# Minibinder variants against an HNH endonuclease

Target, an HNH endonuclease: MKISDFVVGEIYKNSEIREAFKVSLMRGMARGKRTNSLVLVSKHVKASKANPYEDKWIGEKLHYTGEGQRGNQSLTSGQNRTLAESASNGVTLYLFEVLKQGEYSYRGLVSLDDPPYEMTEKDSDGNSRIVYKFPLTLIGGN

Starting minibinder: DEDAELAELAREVIAVTSPRERRRWAKHRGPPGERFVREFLERTGFDSIEEARAVLERAAELDQ

Predicted structure:
Amino acid sequence: MKISDFVVGEIYKNSEIREAFKVSLMRGMARGKRTNSLVLVSKHVKASKANPYEDKWIGEKLHYTGEGQRGNQSLTSGQNRTLAESASNGVTLYLFEVLKQGEYSYRGLVSLDDPPYEMTEKDSDGNSRIVYKFPLTLIGGN
Amino acid sequence: DEDAELAELAREVIAVTSPRERRRWAKHRGPPGERFVREFLERTGFDSIEEARAVLERAAELDQ
């Protein structure tokens, strides 16, 4: 399974994405250093304490929630930094959406064309905290 | 190598979880509780409950 094999709208398994991108796909953002990629996973399954992220399509953009299950998120650490700097760091952004447990729908390449912004949302323990939202524009697949 | 891949996945589990979470998942009086393995599967998105169980067991070995 290679990155070029993915087709927009098709459904894939976690293992297929792990193989193609050379990542451990256990979090919403997975940095593939060997492939110079950032794999973004947006879960639209029923919210739970393990997945407190409230990603939303607003118009043509997916407002993607940054990483961090507890407390205030940061733009300057982890993969939030990678995503925030993606217009200039050369890392390619790939979006998958989870519609059903274990089924990853490929949405294609995305870009961060607008600056991230902060909001207040609940964390995995129900406490109010600052999150960052990243307005992602779909570029497409092929 | 499949054993090397499993070990890599298990190390990532350790890196992204807390010891308290892992102790909760790693109760090993008989097979791990079905509920805990299913919660782990849901969180990680692994392909199957069998894969999730194997990764959990390997992570418990490494965590010693």

All structures and binding outcomes here are predictions from a modelled interface, not measurements.

1. Predicted binding after the swaps V13F, V16Y, G45L and D47E fell far below that of the parent, here the starting design. Binder V13 and V16 had rested against target M26 and R27, the backbone of binder G45 had hydrogen-bonded to target N14, and binder D47 to target N14 and S15. Every replacement was larger and may have crowded these contacts, but the variant could not be placed reliably.

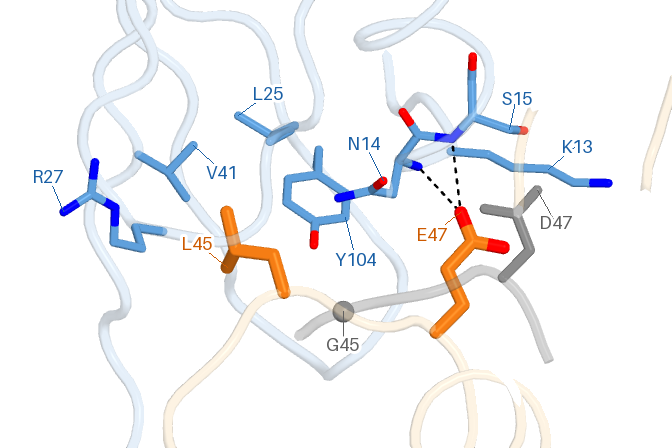
G45L and D47E near target K13, N14 and S15, with old side chains in gray, new ones in orange and target residues in blue. In every panel, a dashed line is a polar contact in that particular model; the discussion ignores those that don't recur across predictions.

2. The L41F, F46W, D47P variant showed much poorer predicted binding and had no dependable binding mode. In the parent, the L41 backbone bonded to target Q101 and F46 lay against target R18 and M26. Proline has neither a carboxylate nor a backbone NH, so it probably could not reproduce the hydrogen bonds of binder D47.

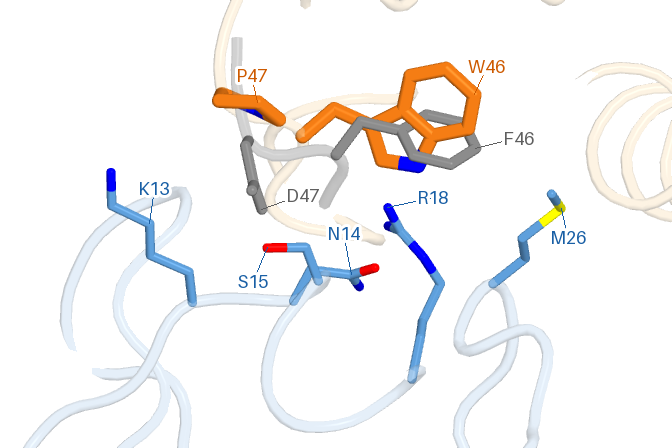
D47P and F46W laid onto the parent's pose, with target K13, N14, S15, R18 and M26.

3. The E5Q, L9W, E12F variant was predicted to be a far weaker binder than the parent. Binder E5 had grazed target R18, L9 had met target R18 and M26, and E12 had met target S24 and M26. No trustworthy complex emerged, perhaps because this face of binder helix 1 had little room for aromatic rings.

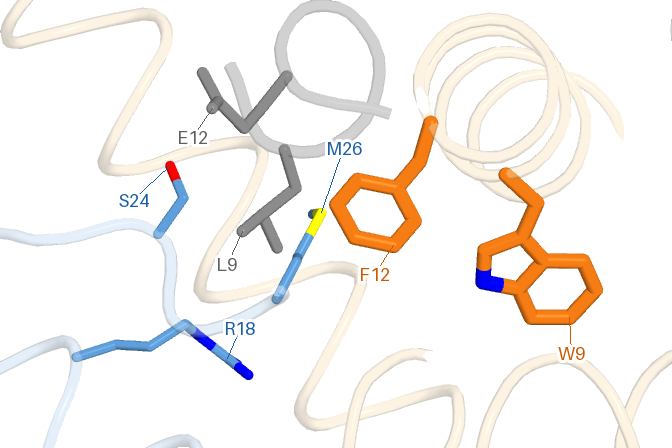
L9W and E12F overlaid on the parent's pose, beside target R18, S24 and M26.

4. Modelling of L9V with E51Y gave severely impaired binding and an uncertain placement. Valine shortened the side chain that had reached target R18 and M26, while tyrosine removed the charge behind binder E51's salt bridge to target R18. Either loss could have been responsible.

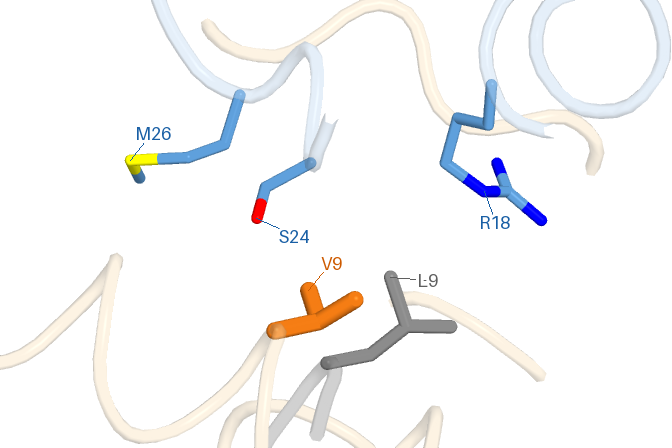
L9V with target R18, S24 and M26.

5. V16I, P32E and L41V together strengthened predicted binding, and this variant became the parent. Binder I16 kept the contact with target R27 and also reached M26, plausibly through its extra carbon. Binder V41 retained the backbone bond to target Q101, and position 32 stayed off the interface. Elsewhere, binder T44 gained contact with target M26 while L9 lost target R18. Fuller burial of the hydrophobic methionine may explain the gain, though no swap was tested alone.

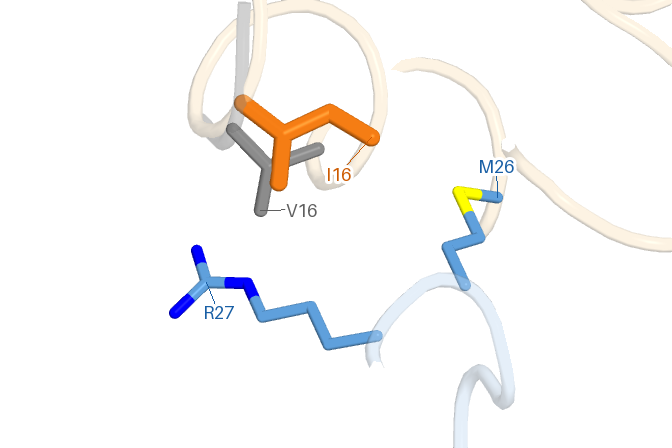
V16I with target M26 and R27.

6. I16R, R43K, F46W and D47Y versus the parent gave a large predicted advantage to the parent. Binder I16 and F46 had covered target M26, and binder R43 had only brushed target M26 and K43. The variant's position was unresolved. Arginine may have been repelled by target R27, and tyrosine was probably a poor substitute for aspartate against target N14 and S15.

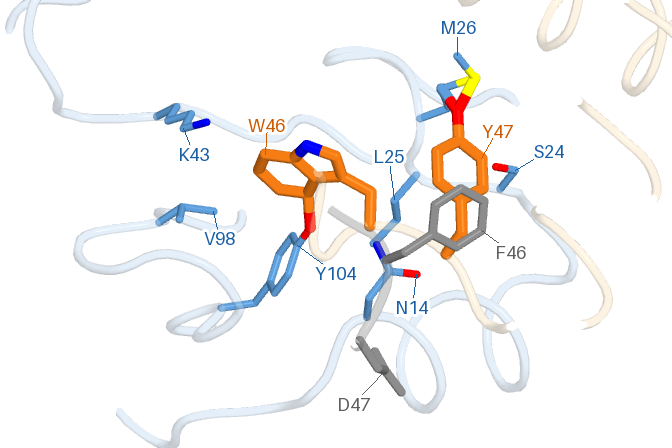
F46W and D47Y with target residues including N14, M26 and K43.

7. Computed binding after V41K, E42A and E51W dropped sharply, leaving no credible arrangement on the target. In the parent, V41 and E42 had made backbone bonds to target Q101 and K43 respectively, with E42 also leaning on Q101. Such bonds can survive a side-chain swap, whereas tryptophan cannot form binder E51's salt bridge to target R18, making that loss one likely contributor.

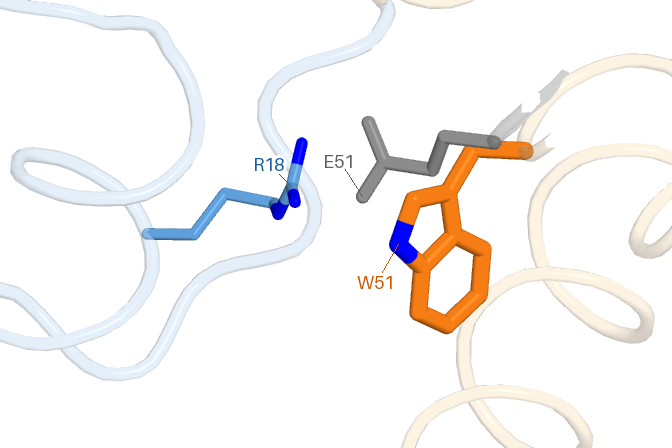
E51W laid onto the parent's pose, next to target R18.

8. The V41H, G45V, D47Q variant showed far poorer modelled binding. The parent's backbone bond from V41 to target Q101, and its loop contacts with target K13, N14 and S15, had no reliable counterpart. Glycine allows backbone shapes that valine resists, and glutamine is longer than aspartate and uncharged, so the binder loop may no longer have fitted.

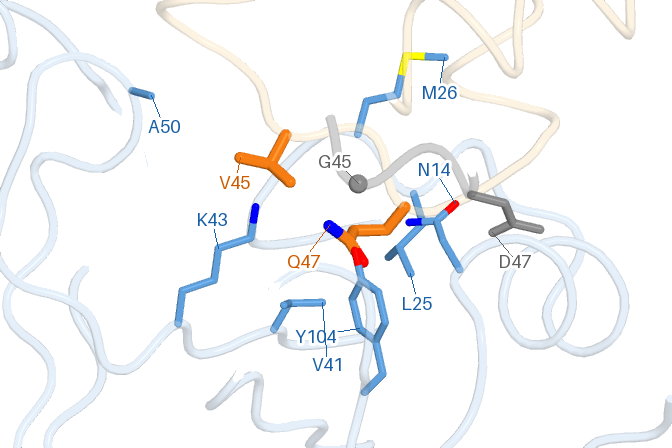
D47Q and G45V overlaid on the parent's pose, with target residues including N14, L25 and M26.

9. The A10G, A15K, F36P, V41A variant was predicted to be a weaker binder than the parent. Binder A41 lost the backbone bond to target Q101 and merely grazed it, and position 15 lost its faint touch on target R27, although binder R43 gained a backbone bond to target K43. Binder positions 10 and 36 made no lasting contact, but glycine and proline there may have destabilized helices 1 and 3.

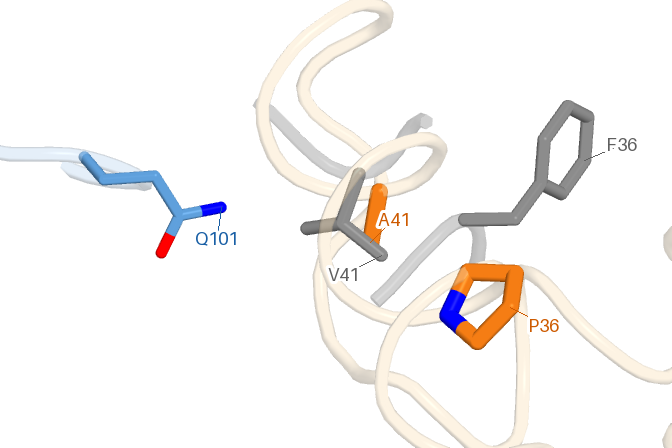
V41A and F36P, with target Q101.

10. Modelling of L9W, E12T, F46L and E51W returned greatly impaired binding, without a dependable complex. Binder L9, E12 and F46 had all bordered target M26, while E12 and E51 had formed salt bridges to target R27 and R18 respectively. Removing those acids while reshaping the surface around the methionine probably cost too much, but the effects could not be separated.

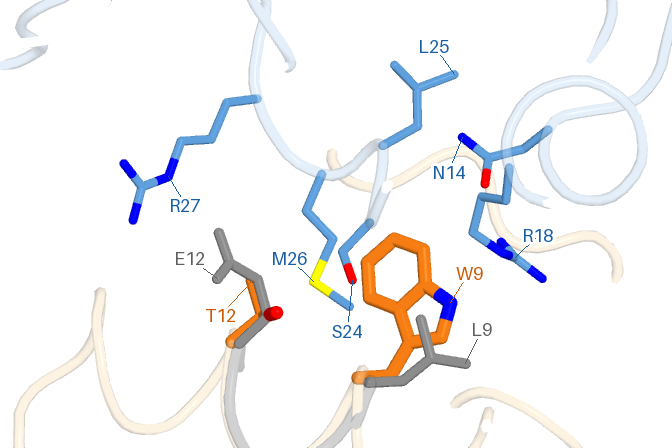
L9W and E12T laid onto the parent's pose, with target R18, S24, M26 and R27.

11. H28L with F46L strengthened computed binding, and both swaps were carried forward. Binder L46 lay against target M26 as phenylalanine had, and position 28 made no steady contact before or after. Target R18 gained a salt bridge from binder E5 and packing from binder L9. The smaller leucine may have let that arginine settle against helix 1, though an indirect effect of H28L was also possible.

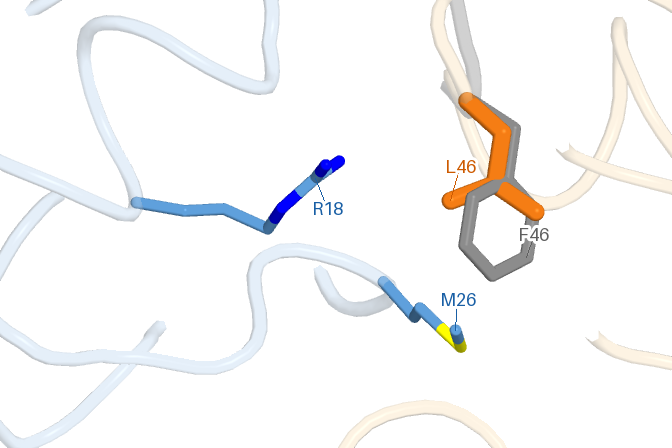
F46L with target R18 and M26.

12. Against V41D, E42D, T44D and L46Y, the parent held a wide advantage in predicted binding. Binder V41 and E42 had engaged target Q101, and T44 and L46 had flanked target M26. The variant could not be positioned with confidence. A charged aspartate and a bulky tyrosine probably suited the methionine poorly, and aspartates also tend to weaken helices.

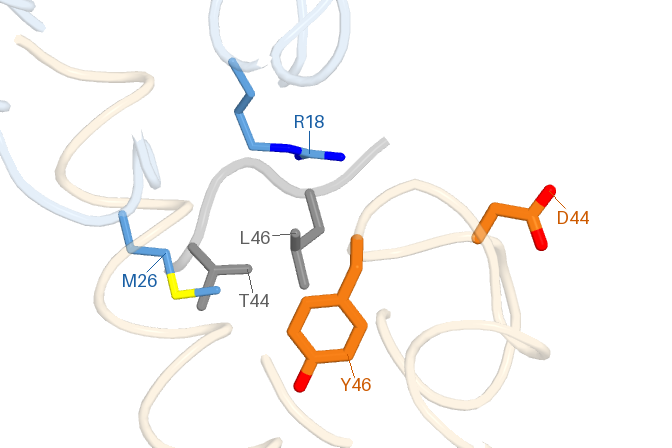
T44D and L46Y overlaid on the parent's pose, beside target R18 and M26.

13. Expected binding after R24V, P31A, E32S and L46F was reduced. Binder positions 24, 31 and 32 stayed off the interface, and the restored F46 still met target M26, so the contacts did not explain the decline. It was consistent with a preference for leucine at 46, without isolating that swap.

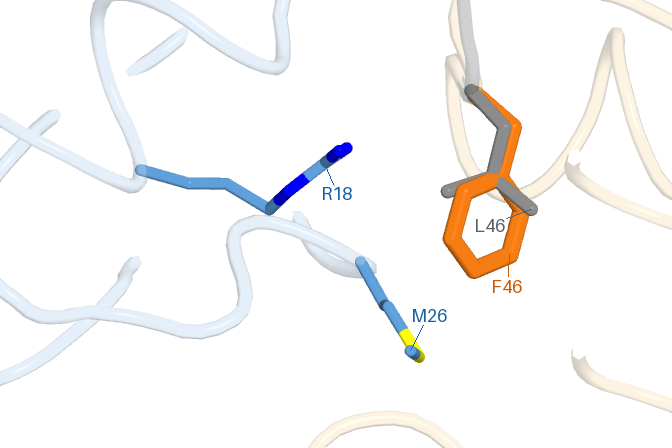
L46F with target R18 and M26.

14. The D3E, A15K, I49E, A60V variant showed better predicted binding and became the parent. Binder K15 only skimmed target R27, as alanine had, and the other swapped positions had no sustained contact either way. The contacts offered no explanation, so any benefit may have come through the binder's own fold or surface charge.

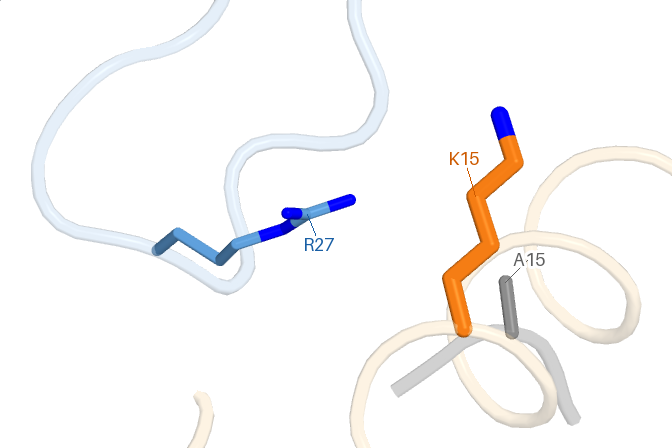
A15K with target R27.

15. The L9I, E42D variant was modelled as a much weaker binder than the parent. Binder L9 had spanned target R18, S24 and M26, whereas I9 reached only M26. Binder position 42 traded packing against target Q101 for a backbone bond to target K43. Isoleucine branches closer to the backbone than leucine, suggesting that shape mattered at 9 as well as hydrophobicity, although E42D may have shared the blame.

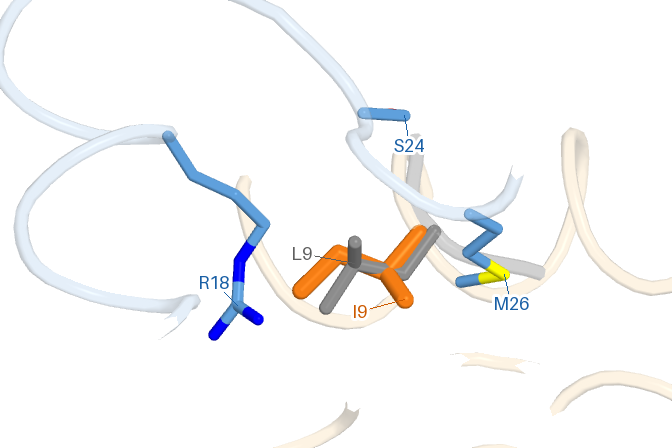
L9I with target R18, S24 and M26.

16. Modelling of L9F with E12P indicated heavily impaired binding and no reliable placement. Between them, binder L9 and E12 had contacted target R18, S24, M26 and R27. Proline removed the acid that paired with target R27 and probably distorted helix 1, while phenylalanine may have fitted poorly in leucine's place.

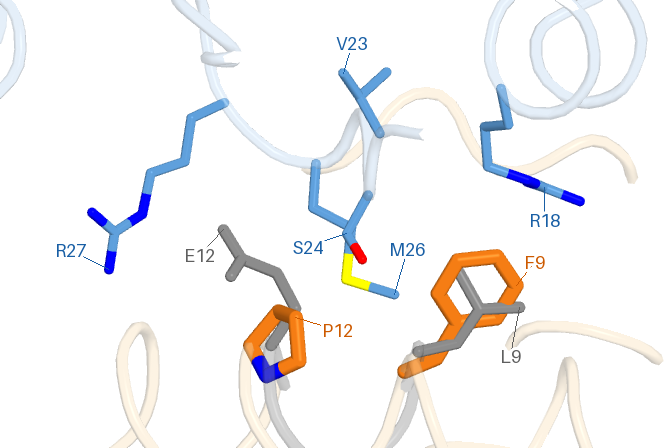
L9F and E12P with target R18, S24, M26 and R27.

17. E8K, K15R and E51L weakened predicted binding. Binder K8 bonded to the backbone of target K22, where E8 had only brushed target S24, but binder R15 brought positive charge close to target R27. Binder L51 lost the salt bridge and scarcely reached target R18. Binder D47 paired with that arginine instead, giving up its packing against target K13 and its bond to the N14 backbone. These costs apparently outweighed the new contacts.

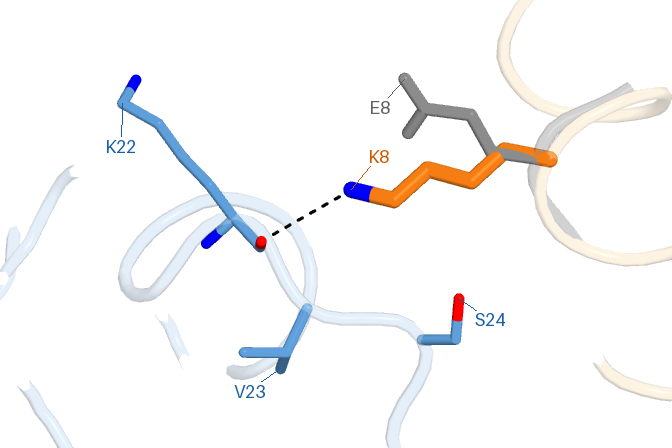
E8K with target K22, V23 and S24.

18. Comparing E5Q, E12D, V13A and D47N with the parent gave the parent a large predicted advantage. Binder Q5 lost the salt bridge to target R18. The shorter D12 touched and hydrogen-bonded to target S24 but lost target M26 and R27, while binder A13 still met M26. Binder N47 kept its bonds to target S15 but lost K13 and N14. Even conservative swaps seemed costly when they removed charge or reach.

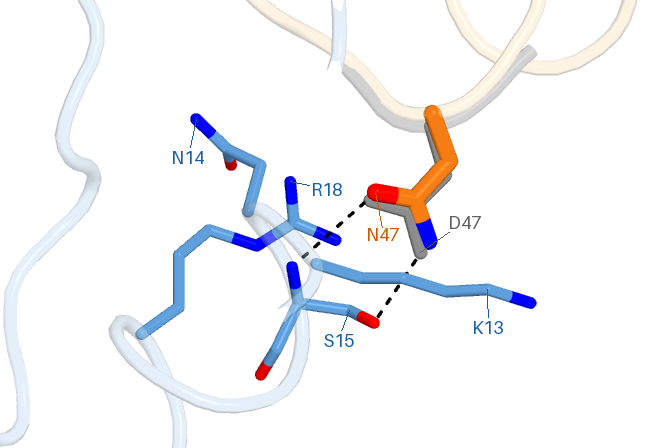
D47N with target K13, N14, S15 and R18.

The best design was variant 14, which carried D3E, A15K, V16I, H28L, P32E, L41V, F46L, I49E and A60V. It was predicted to bind far better than the start, with a confidently modelled interface.

Final sequence: DEEAELAELAREVIKITSPRERRRWAKLRGPEGERFVREFVERTGLDSEEEARAVLERAVELDQ

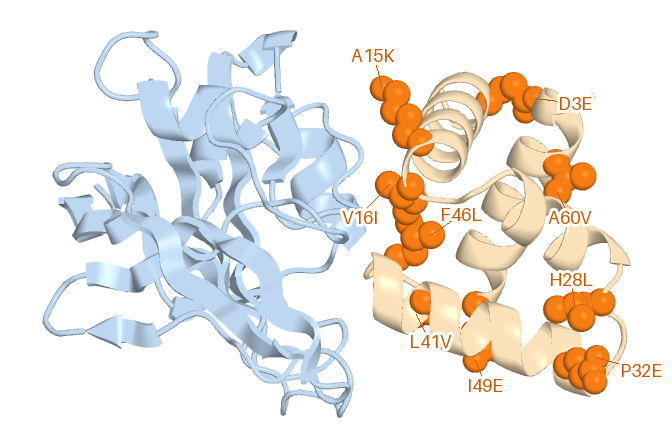
The final complex, with the target in pale blue, the binder in pale orange and side chains that differ from the start as orange spheres.

The predictions favored a close-fitting, largely aliphatic surround for target M26, formed by binder L9, V13, I16, T44 and L46 together with E12. Leucine at 9 appeared especially hard to replace, since every variant with a smaller, differently branched or aromatic residue there fared far worse. They also favored acids facing the target's arginines: binder E5 and E51 for target R18, and a full-length glutamate at binder 12 for target R27.

In the binder loop, the preferred residues were G45, bonding through its backbone to target N14, and D47, engaging target K13, N14 and S15. On binder helix 3, V41 and R43 supplied backbone bonds to target Q101 and K43, with binder E42 also resting against Q101.

The predictions argued against adding aromatic bulk around target M26, removing or shortening the interface acids, replacing binder G45 or D47, placing arginine near target R27, and introducing proline into the helices. Because every variant combined swaps, each preference at a single position remains an inference.